Q: The target is a HEPN domain-containing protein from Gammaproteobacteria, or possibly one domain of it: MSNASQASVTNQKLDAARRFLQQSQQCEEAWLLAGLEGASLFHLRSALNGLLQEVKTAYSLKSELDILKLQHAAKEEGVVVPTLSELSDLALQPHSWLNQLEQAFLAQLECHYTSFSSMSSDNIIGKGSDAGASVGLYLSKLVELVLRFREESSEY

The starting design is an 86-residue minibinder: MSVKEDLLEAIDRAEKDEITYKEYYRETLKVLKKHFPDKNDYYDAAISFLGISGKGYGEPEDYGLTKEEFIKAERKVVESFIKEIQ

Computed backbone of the complex, before any changes:
């Protein structure tokens, strides 16, 4: 698959995440709000893998699709990939937006009861919740990285 | 000029072979950045346009399209994008 075709898939995932997030912000039903935020988060997490595929292809890296393993592969080849270095730094920071995205995704995937402690006892169901605002932040950060990577890549 | 006019002009230049398809992709993003200078508005516009297109920065052949089919499709993308942002 060419990098142009991979970029198209990444674009579709980012746009899907954006559209589900927009729907969640207009939603009044708690069960649907949770579903829409989950769908947005899933597509956003998938788009992160899309970016990693674009990086892997652009630099011909032979590694599993994992930030730290890809960064290790780049270092072994003597190649500096600014986007990958940034993602690696974020992956090592426990409170980074990247780790928050990962934890939010894993919570959905693993079907954990989180007690909604972030919602507090006074707020059982969060319309316009902190989860929705957080997904918006993750989306903005990932879009910026994707567009910057494409500008900096030799493929552009 | 309006965002619509600027986007259609980039398409026209690609149709006339005045710019490459890679340059067309870059020109499209420059137009969106010009008309949506707020960083978050630009990101939303860029992903919306690229998502409606369903194409990246490839050649028409990468998508199984002729040049004429590609150009026609991109004009429709502009129409859909403009309708969405109104």
């Amino acid at each position: 698959m060419s990098n142009a075709s991979q970029a198209s898939v990444t674009n579709q995932k980012l746009d899907a995440a954006r559209r589900f997030l927009q729907q969640s912000q207009q939603c009044e039903e708690a069960w649907l709000l949770a579903g829409l935020e989950g769908a947005s988060l899933f597509h956003l997490r998938s788009a992160l893998n899309g970016l990693l595929q674009e990086v892997k292809t652009a630099y011909s890296l032979k590694s599993e699709l994992d930030i730290l393993k890809l960064q290790h592969a780049a270092k072994e080849e003597g190649v500096v990939v600014p986007t990958l270095s940034e993602l690696s730094d974020l992956a090592l920071q426990p409170h980074s937006w990247l780790n928050q995205l990962e934890q939010a995704f894993l919570a959905q995937l693993e079907c954990h009861y989180t007690s909604f402690s972030s919602m507090s006892s006074d707020n059982i169901i969060g319309k316009g919740s902190d989860a929705g605002a957080s997904v918006g932040l993750y989306l903005s950060k990932l879009v910026e990285l994707v567009l910057r990577f494409r500008e900096e890549s030799s493929e552009y | 000029m309006s965002v619509k006019e600027d986007l259609l002009e980039a398409i026209d230049r690609a149709e006339k072979d005045e710019i490459t398809y890679k340059e067309y992709y870059r020109e499209t993003l420059k137009v969106l950045k010009k008309h949506f200078p707020d960083k978050n508005d630009y990101y939303d516009a860029a992903i919306s346009f690229l998502g409606i297109s369903g194409k990246g920065y490839g050649e028409p052949e990468d998508y199984g399209l002729t040049k004429e089919e590609f150009i026609k499709a991109e004009r429709k993308v502009v129409e859909s994008f403009i309708k969405e942002i109104q």

Where does it sit?

A: On a mostly helical site formed by both ends of the target chain, where hydrophobic Leu14, Val143 and Leu147 lie among charged residues such as Arg18, Arg19 and Arg150. All structures and binding changes here are computed, not measured. Each trial mutates the reference, meaning the best binder so far.

Q: Can Ile47→Tyr, in helix 3, out-bind the starting design?

A: No, it is predicted to fall short. Isoleucine nestles against target Leu14, Asp15 and Val143, whereas the variant cannot be placed reliably. The ring may be too bulky there.

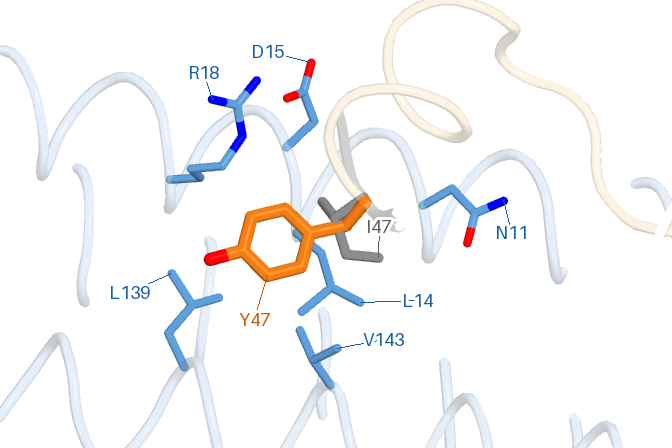
Ile47→Tyr near target Leu14, Asp15 and Val143, with the old side chain gray, the new one orange and target residues blue. In every panel, a dashed line is a polar contact in that particular model; the text counts only contacts that most of the models share.

Q: Would Lys22→Gln with Glu84→Gln hurt the binder's grip?

A: Yes, predicted binding weakens. In helix 2, Lys22 rests against target Tyr156, which glutamine only grazes. In helix 4, Glu84's salt bridges to target Arg18 and Arg19 give way to a hydrogen bond with Arg18. Either loss could matter.

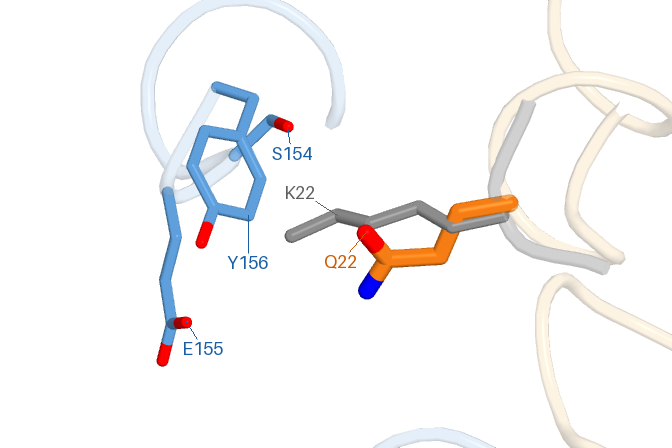
Lys22→Gln beside target Ser154, Glu155 and Tyr156.

Q: Should Lys33→Leu with Ser48→Gln be considered a downgrade?

A: No, a predicted upgrade, and the new reference. Position 33 has no lasting target contact either way. In helix 3, Ser48's hydrogen bond to target Arg18 becomes packing by the longer glutamine. Elsewhere, binder Arg26 gains a salt bridge to target Glu151, while binder Tyr25 and Glu84 lose their bonds to target Arg150 and Arg18, respectively. Neither mutation can be credited alone.

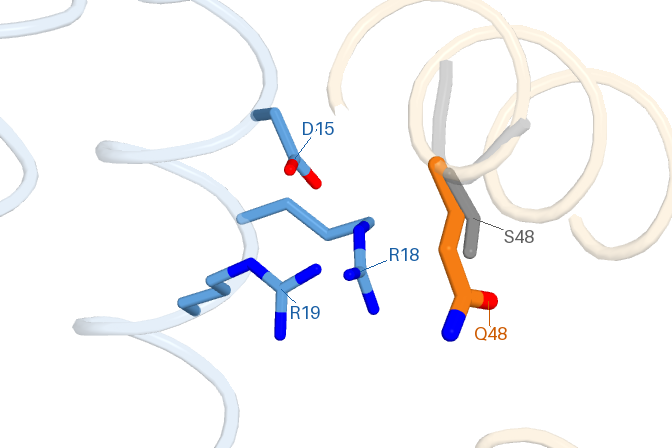
Ser48→Gln beside target Asp15, Arg18 and Arg19.

Q: Can Gln48→Ile with Tyr57→Gln beat this reference?

A: No, it falls far short in the predictions. Isoleucine still meets target Arg18. Loop residue Tyr57, however, hydrogen-bonds to target Asn3 and lies against Ala7, Arg150 and Tyr156, while glutamine only bonds to Arg150's backbone. Losing the ring's broad surface may contribute, as may binder Asp44 leaving target Arg18.

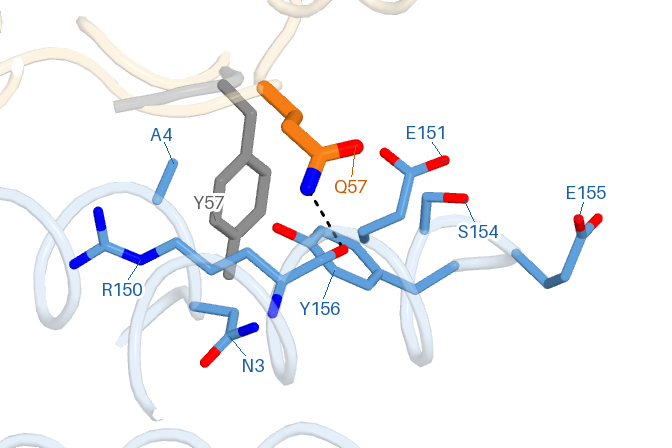
Tyr57→Gln near target Asn3, Arg150 and Tyr156.

Q: Would Arg26→Gln with Glu84→Lys loosen the grip?

A: Yes, modelled binding weakens sharply. Arg26's salt bridge from helix 2 to target Glu151 becomes a hydrogen bond. Position 84, formerly paired with target Arg19, now puts a positive charge beside it. Lost attraction and added repulsion are plausible causes.

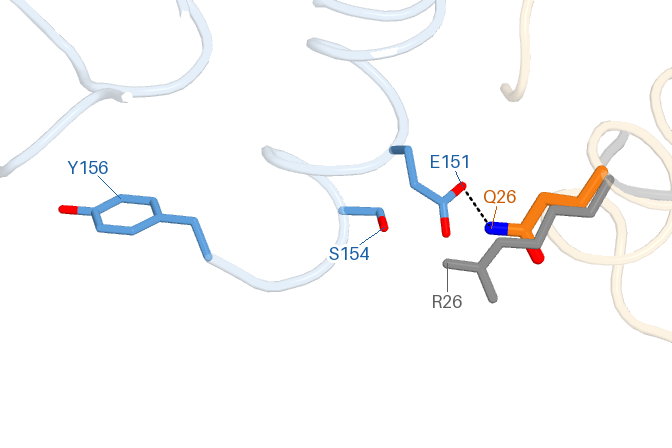
Arg26→Gln beside target Glu151, Ser154 and Tyr156.

Q: Is Tyr57→Ala alone a step down?

A: Yes, a predicted downgrade. Alanine keeps neither the hydrogen bond to target Asn3 nor the packing against target Ala7, Arg150 and Tyr156, suggesting that the ring is useful in this reference.

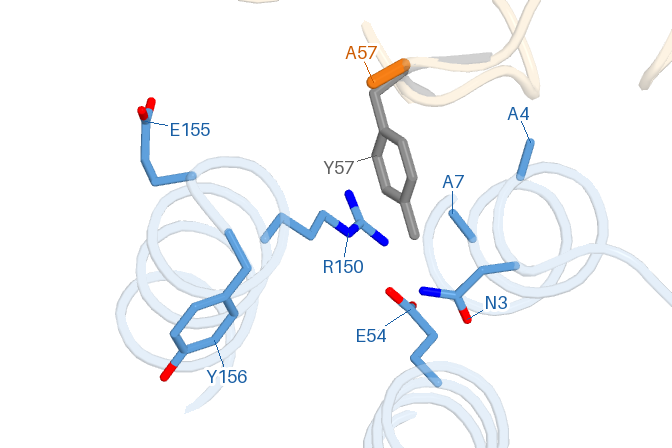
Tyr57→Ala near target Asn3, Ala7, Arg150 and Tyr156.

Q: Can Lys55→Asn, in the same loop, out-bind the reference?

A: Yes, it is predicted to, and it is carried forward. Both residues hydrogen-bond to target Asn11 through their backbone, so that contact does not explain the gain. The loop may settle differently: binder Asp62 gains a backbone hydrogen bond to target Ser5, although binder Lys22 loses its bond to target Tyr156's backbone.

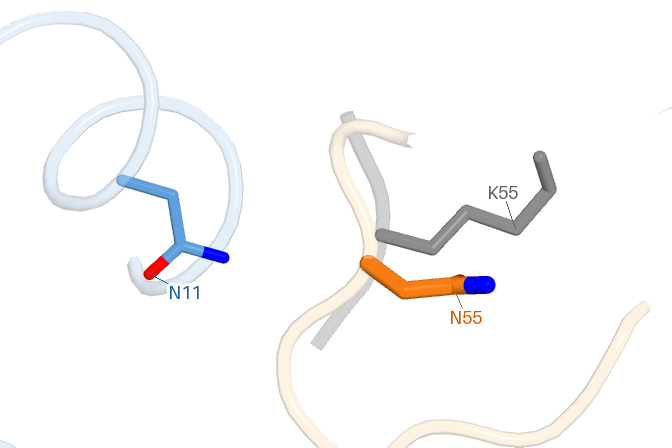
Lys55→Asn beside target Asn11.

Q: With Asn55 in the binder, would Tyr57→Ala hurt?

A: No, it now improves predicted binding and joins the reference. Here tyrosine bonds to target Asn3 but leans only on Arg150, so there may be less to lose. Alanine makes no persistent contact, and binder Tyr25 regains its hydrogen bond to target Arg150. A nearby change has reversed this mutation's effect.

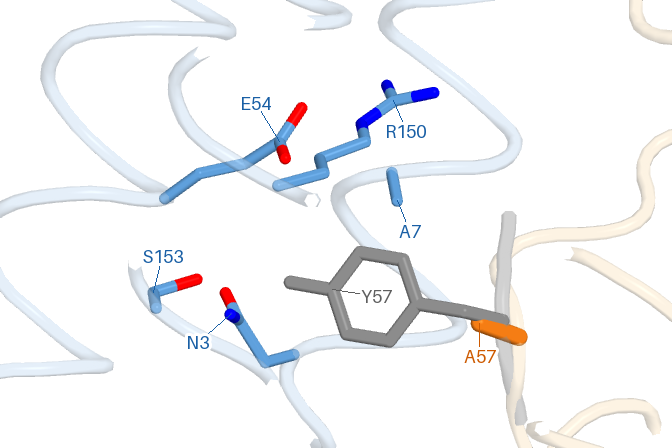
Tyr57→Ala near target Asn3, Ala7 and Arg150.

Q: Should Leu29→Phe with Leu50→Arg count as a downgrade?

A: Yes, a large one by prediction. Leu29 in helix 2 skims target Leu147, and Leu50 in helix 3 sits against target Asn11. The variant has no dependable binding position, so crowding or a poorly accommodated charge are only possibilities.

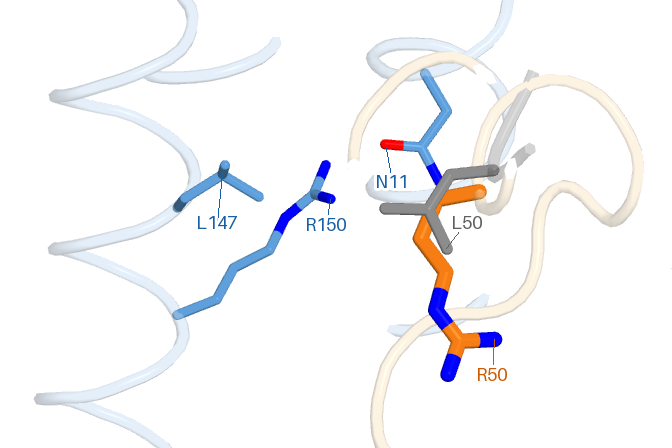
Leu50→Arg near target Asn11, Leu147 and Arg150.

Q: Can Asp44→Leu, in helix 3, bind better?

A: No, the predictions tie, and the reference stays. Both side chains lie against target Arg18, suggesting that this contact does not need a negative charge.

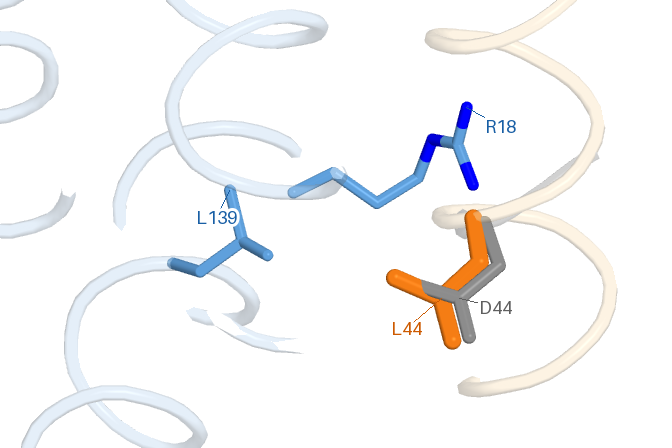
Asp44→Leu beside target Arg18 and Leu139.

Q: Would Asp62→Thr with Ser80→Lys weaken the hold?

A: No, predicted binding improves, and both are kept. Loop position 62 still touches target Ala4 but loses its bond to Ser5. Position 80, in helix 4, makes no sustained contact before or after. Elsewhere, binder Arg26 trades a hydrogen bond to target Ser154 for bonds to the backbone of Glu151 and Tyr156, and binder Lys22 reaches target Ser154's backbone. The benefit may be indirect, and cannot be assigned to either mutation.

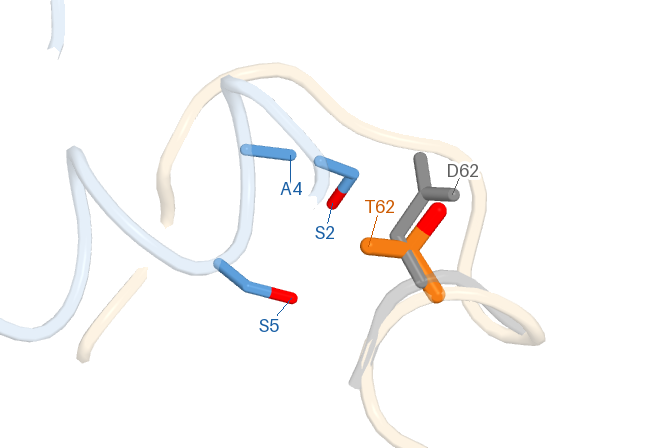
Asp62→Thr beside target Ser2, Ala4 and Ser5.

Q: Is Ile47→Trp with Ile52→Trp, both in helix 3, a step backward?

A: Yes, a large predicted downgrade. Ile47 fits against target Asn11, Leu14 and Val143, while Ile52 brushes target Asp15 and Arg19. No trustworthy arrangement emerges with the tryptophans, perhaps because their bulk holds the helices apart.

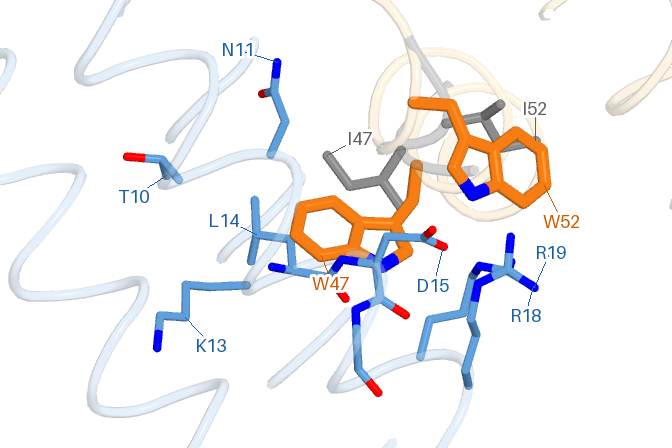
Ile47→Trp and Ile52→Trp laid onto the reference's pose, near target Asn11, Leu14, Asp15 and Arg19.

Q: Can Ala57→Leu out-bind the reference?

A: No, its computed binding falls far short. Alanine now touches target Tyr156, whereas leucine presses against target Ala7 and Arg150. Binder Tyr25 loses its hydrogen bond to that arginine, and binder Arg26 loses its bonds to the target backbone. The new packing seems to cost more than it brings.

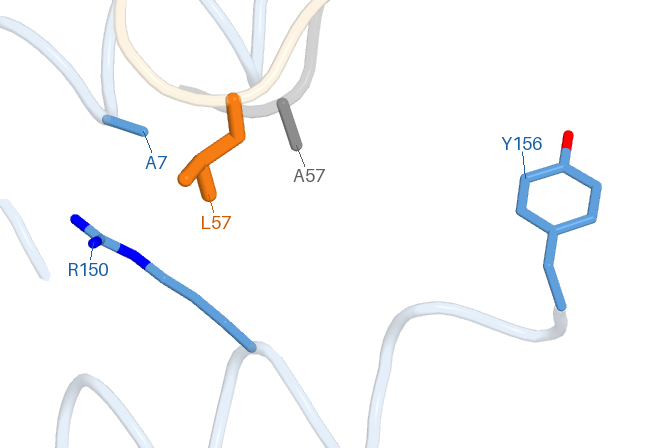
Ala57→Leu among target Ala7, Arg150 and Tyr156.

Q: Would Arg26→Asn with Leu50→Asp hurt the grip?

A: Yes, binding is expected to weaken greatly, and the variant's placement is uncertain. Asparagine may be too short to reach the backbone of target Glu151 and Tyr156 as arginine does, while aspartate puts a charge where leucine covered target Asn11.

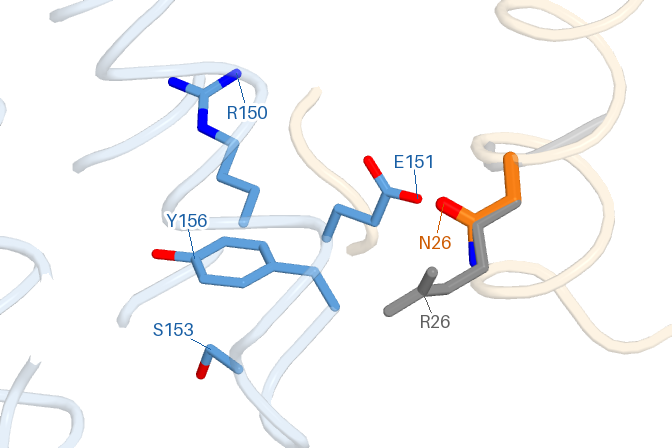
Arg26→Asn laid onto the reference's pose, near target Glu151 and Tyr156.

Q: Should Leu50→His with Gly56→Met be seen as a downgrade?

A: Yes, a steep one in the predictions, with no convincing bound arrangement. Histidine may not reproduce leucine's fit against target Asn11. Loop residue Gly56 lightly contacts target Ala4, Ala7 and Tyr156, and methionine could crowd that space or restrict the backbone.

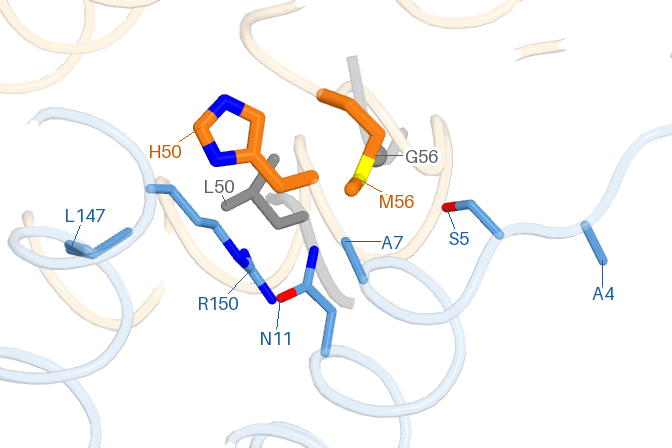
Gly56→Met and Leu50→His near target Ala4, Ala7 and Asn11.

Q: Can Ile47→Met with Gln48→Met do better than the reference?

A: No, it is predicted to fall far behind. Position 47 keeps target Leu14 and Val143 but swaps Asn11 for Leu147, and position 48 stays against target Arg18. Such similar contacts do not explain so large a drop, though ordering flexible methionines may carry a cost.

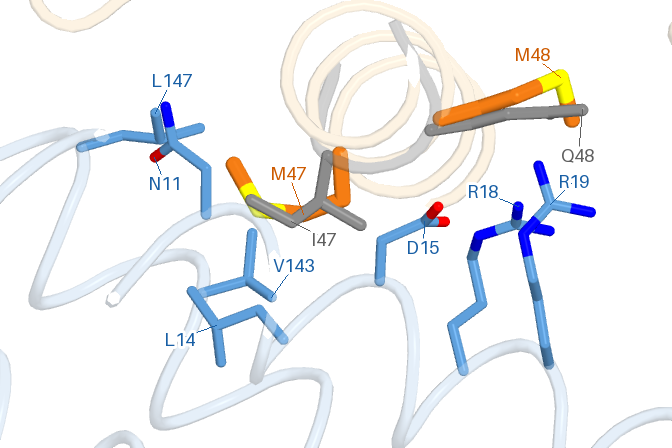
Ile47→Met and Gln48→Met near target Asn11, Leu14, Arg18, Val143 and Leu147.

Q: Would Asn40→Ile with Gly56→Glu harm binding?

A: Yes, predicted binding is much weaker. In helix 3, isoleucine cannot keep Asn40's hydrogen bond to target Ser140. Glu56 adds packing around target Ala7 and hydrogen bonds to Ser8 and Asn11, yet binder Lys22 loses its packing with target Tyr156, and binder Tyr25 its bond to target Arg150. Binder Arg26 also rearranges its bonds. The gains apparently fail to offset the losses.

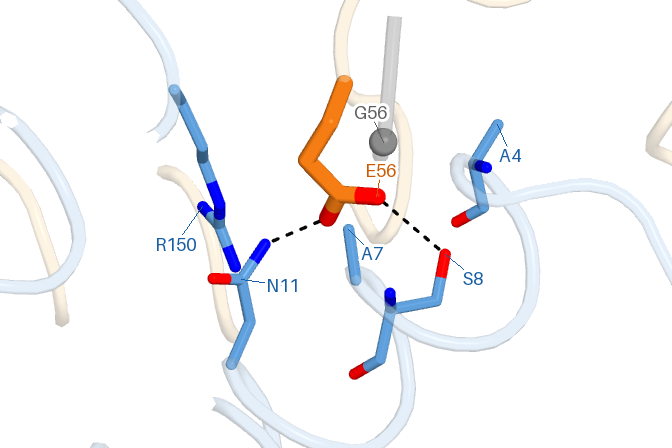
Gly56→Glu beside target Ala7, Ser8 and Asn11.

Q: Is Leu29→Val with Tyr63→Asn a downgrade?

A: Yes, a large predicted one, and the variant cannot be positioned with confidence. Leu29 only just reaches target Leu147, while loop residue Tyr63 covers target Ala4. Smaller side chains might lose that packing or unsettle the binder's own fold.

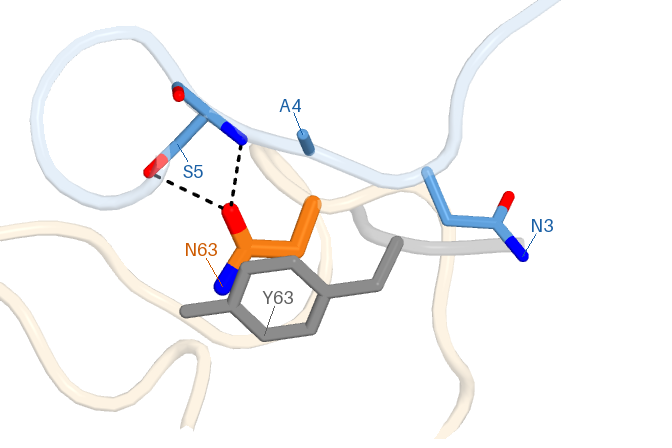
Tyr63→Asn beside target Asn3, Ala4 and Ser5.

Q: Which design is best overall?

A: The one carrying Lys33→Leu, Ser48→Gln, Lys55→Asn, Tyr57→Ala, Asp62→Thr and Ser80→Lys. Its interface is confidently modelled, and it is predicted to bind far better than the start: MSVKEDLLEAIDRAEKDEITYKEYYRETLKVLLKHFPDKNDYYDAAIQFLGISGNGAGEPETYGLTKEEFIKAERKVVEKFIKEIQ

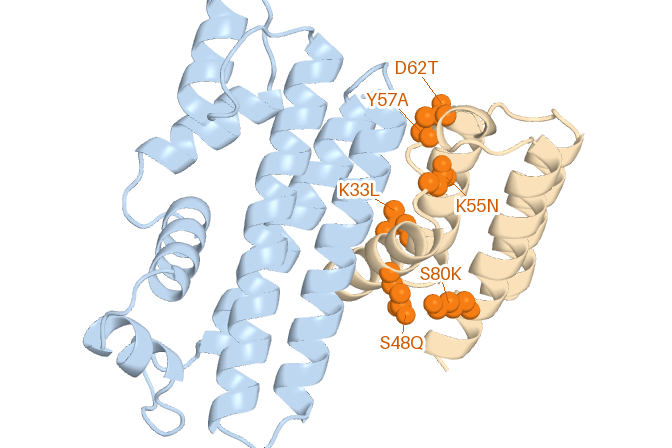
The final complex, with the target pale blue, the binder pale orange and side chains that differ from the start as orange spheres.

Q: What does this target want from a binder?

A: The predictions favor branched hydrophobic side chains at the center: Ile47 against target Leu14 and Val143, and Leu50 against target Asn11. Every variant replacing either fares worse, although only Ile47 is changed alone. Binder Tyr42 and Tyr43, never varied, add aromatic packing around target Leu147 and Val143.

Around that center, they favor polar partners: binder Asn40 for target Ser140, Tyr25 for target Arg150, Gln48 for target Arg18, acidic Glu84 for target Arg19, and long, basic Lys22 and Arg26 for the target's C-terminal backbone. Binder position 44 accepts aspartate or leucine.

In the binder's loop, they favor keeping Gly56, with Thr62 and Tyr63 against target Ala4, and a small alanine at 57 once Asn55 is present. They argue against large rings at 47, charges at 50, a positive charge at 84 and added loop contacts that displace existing hydrogen bonds, though much of that evidence comes from paired mutations.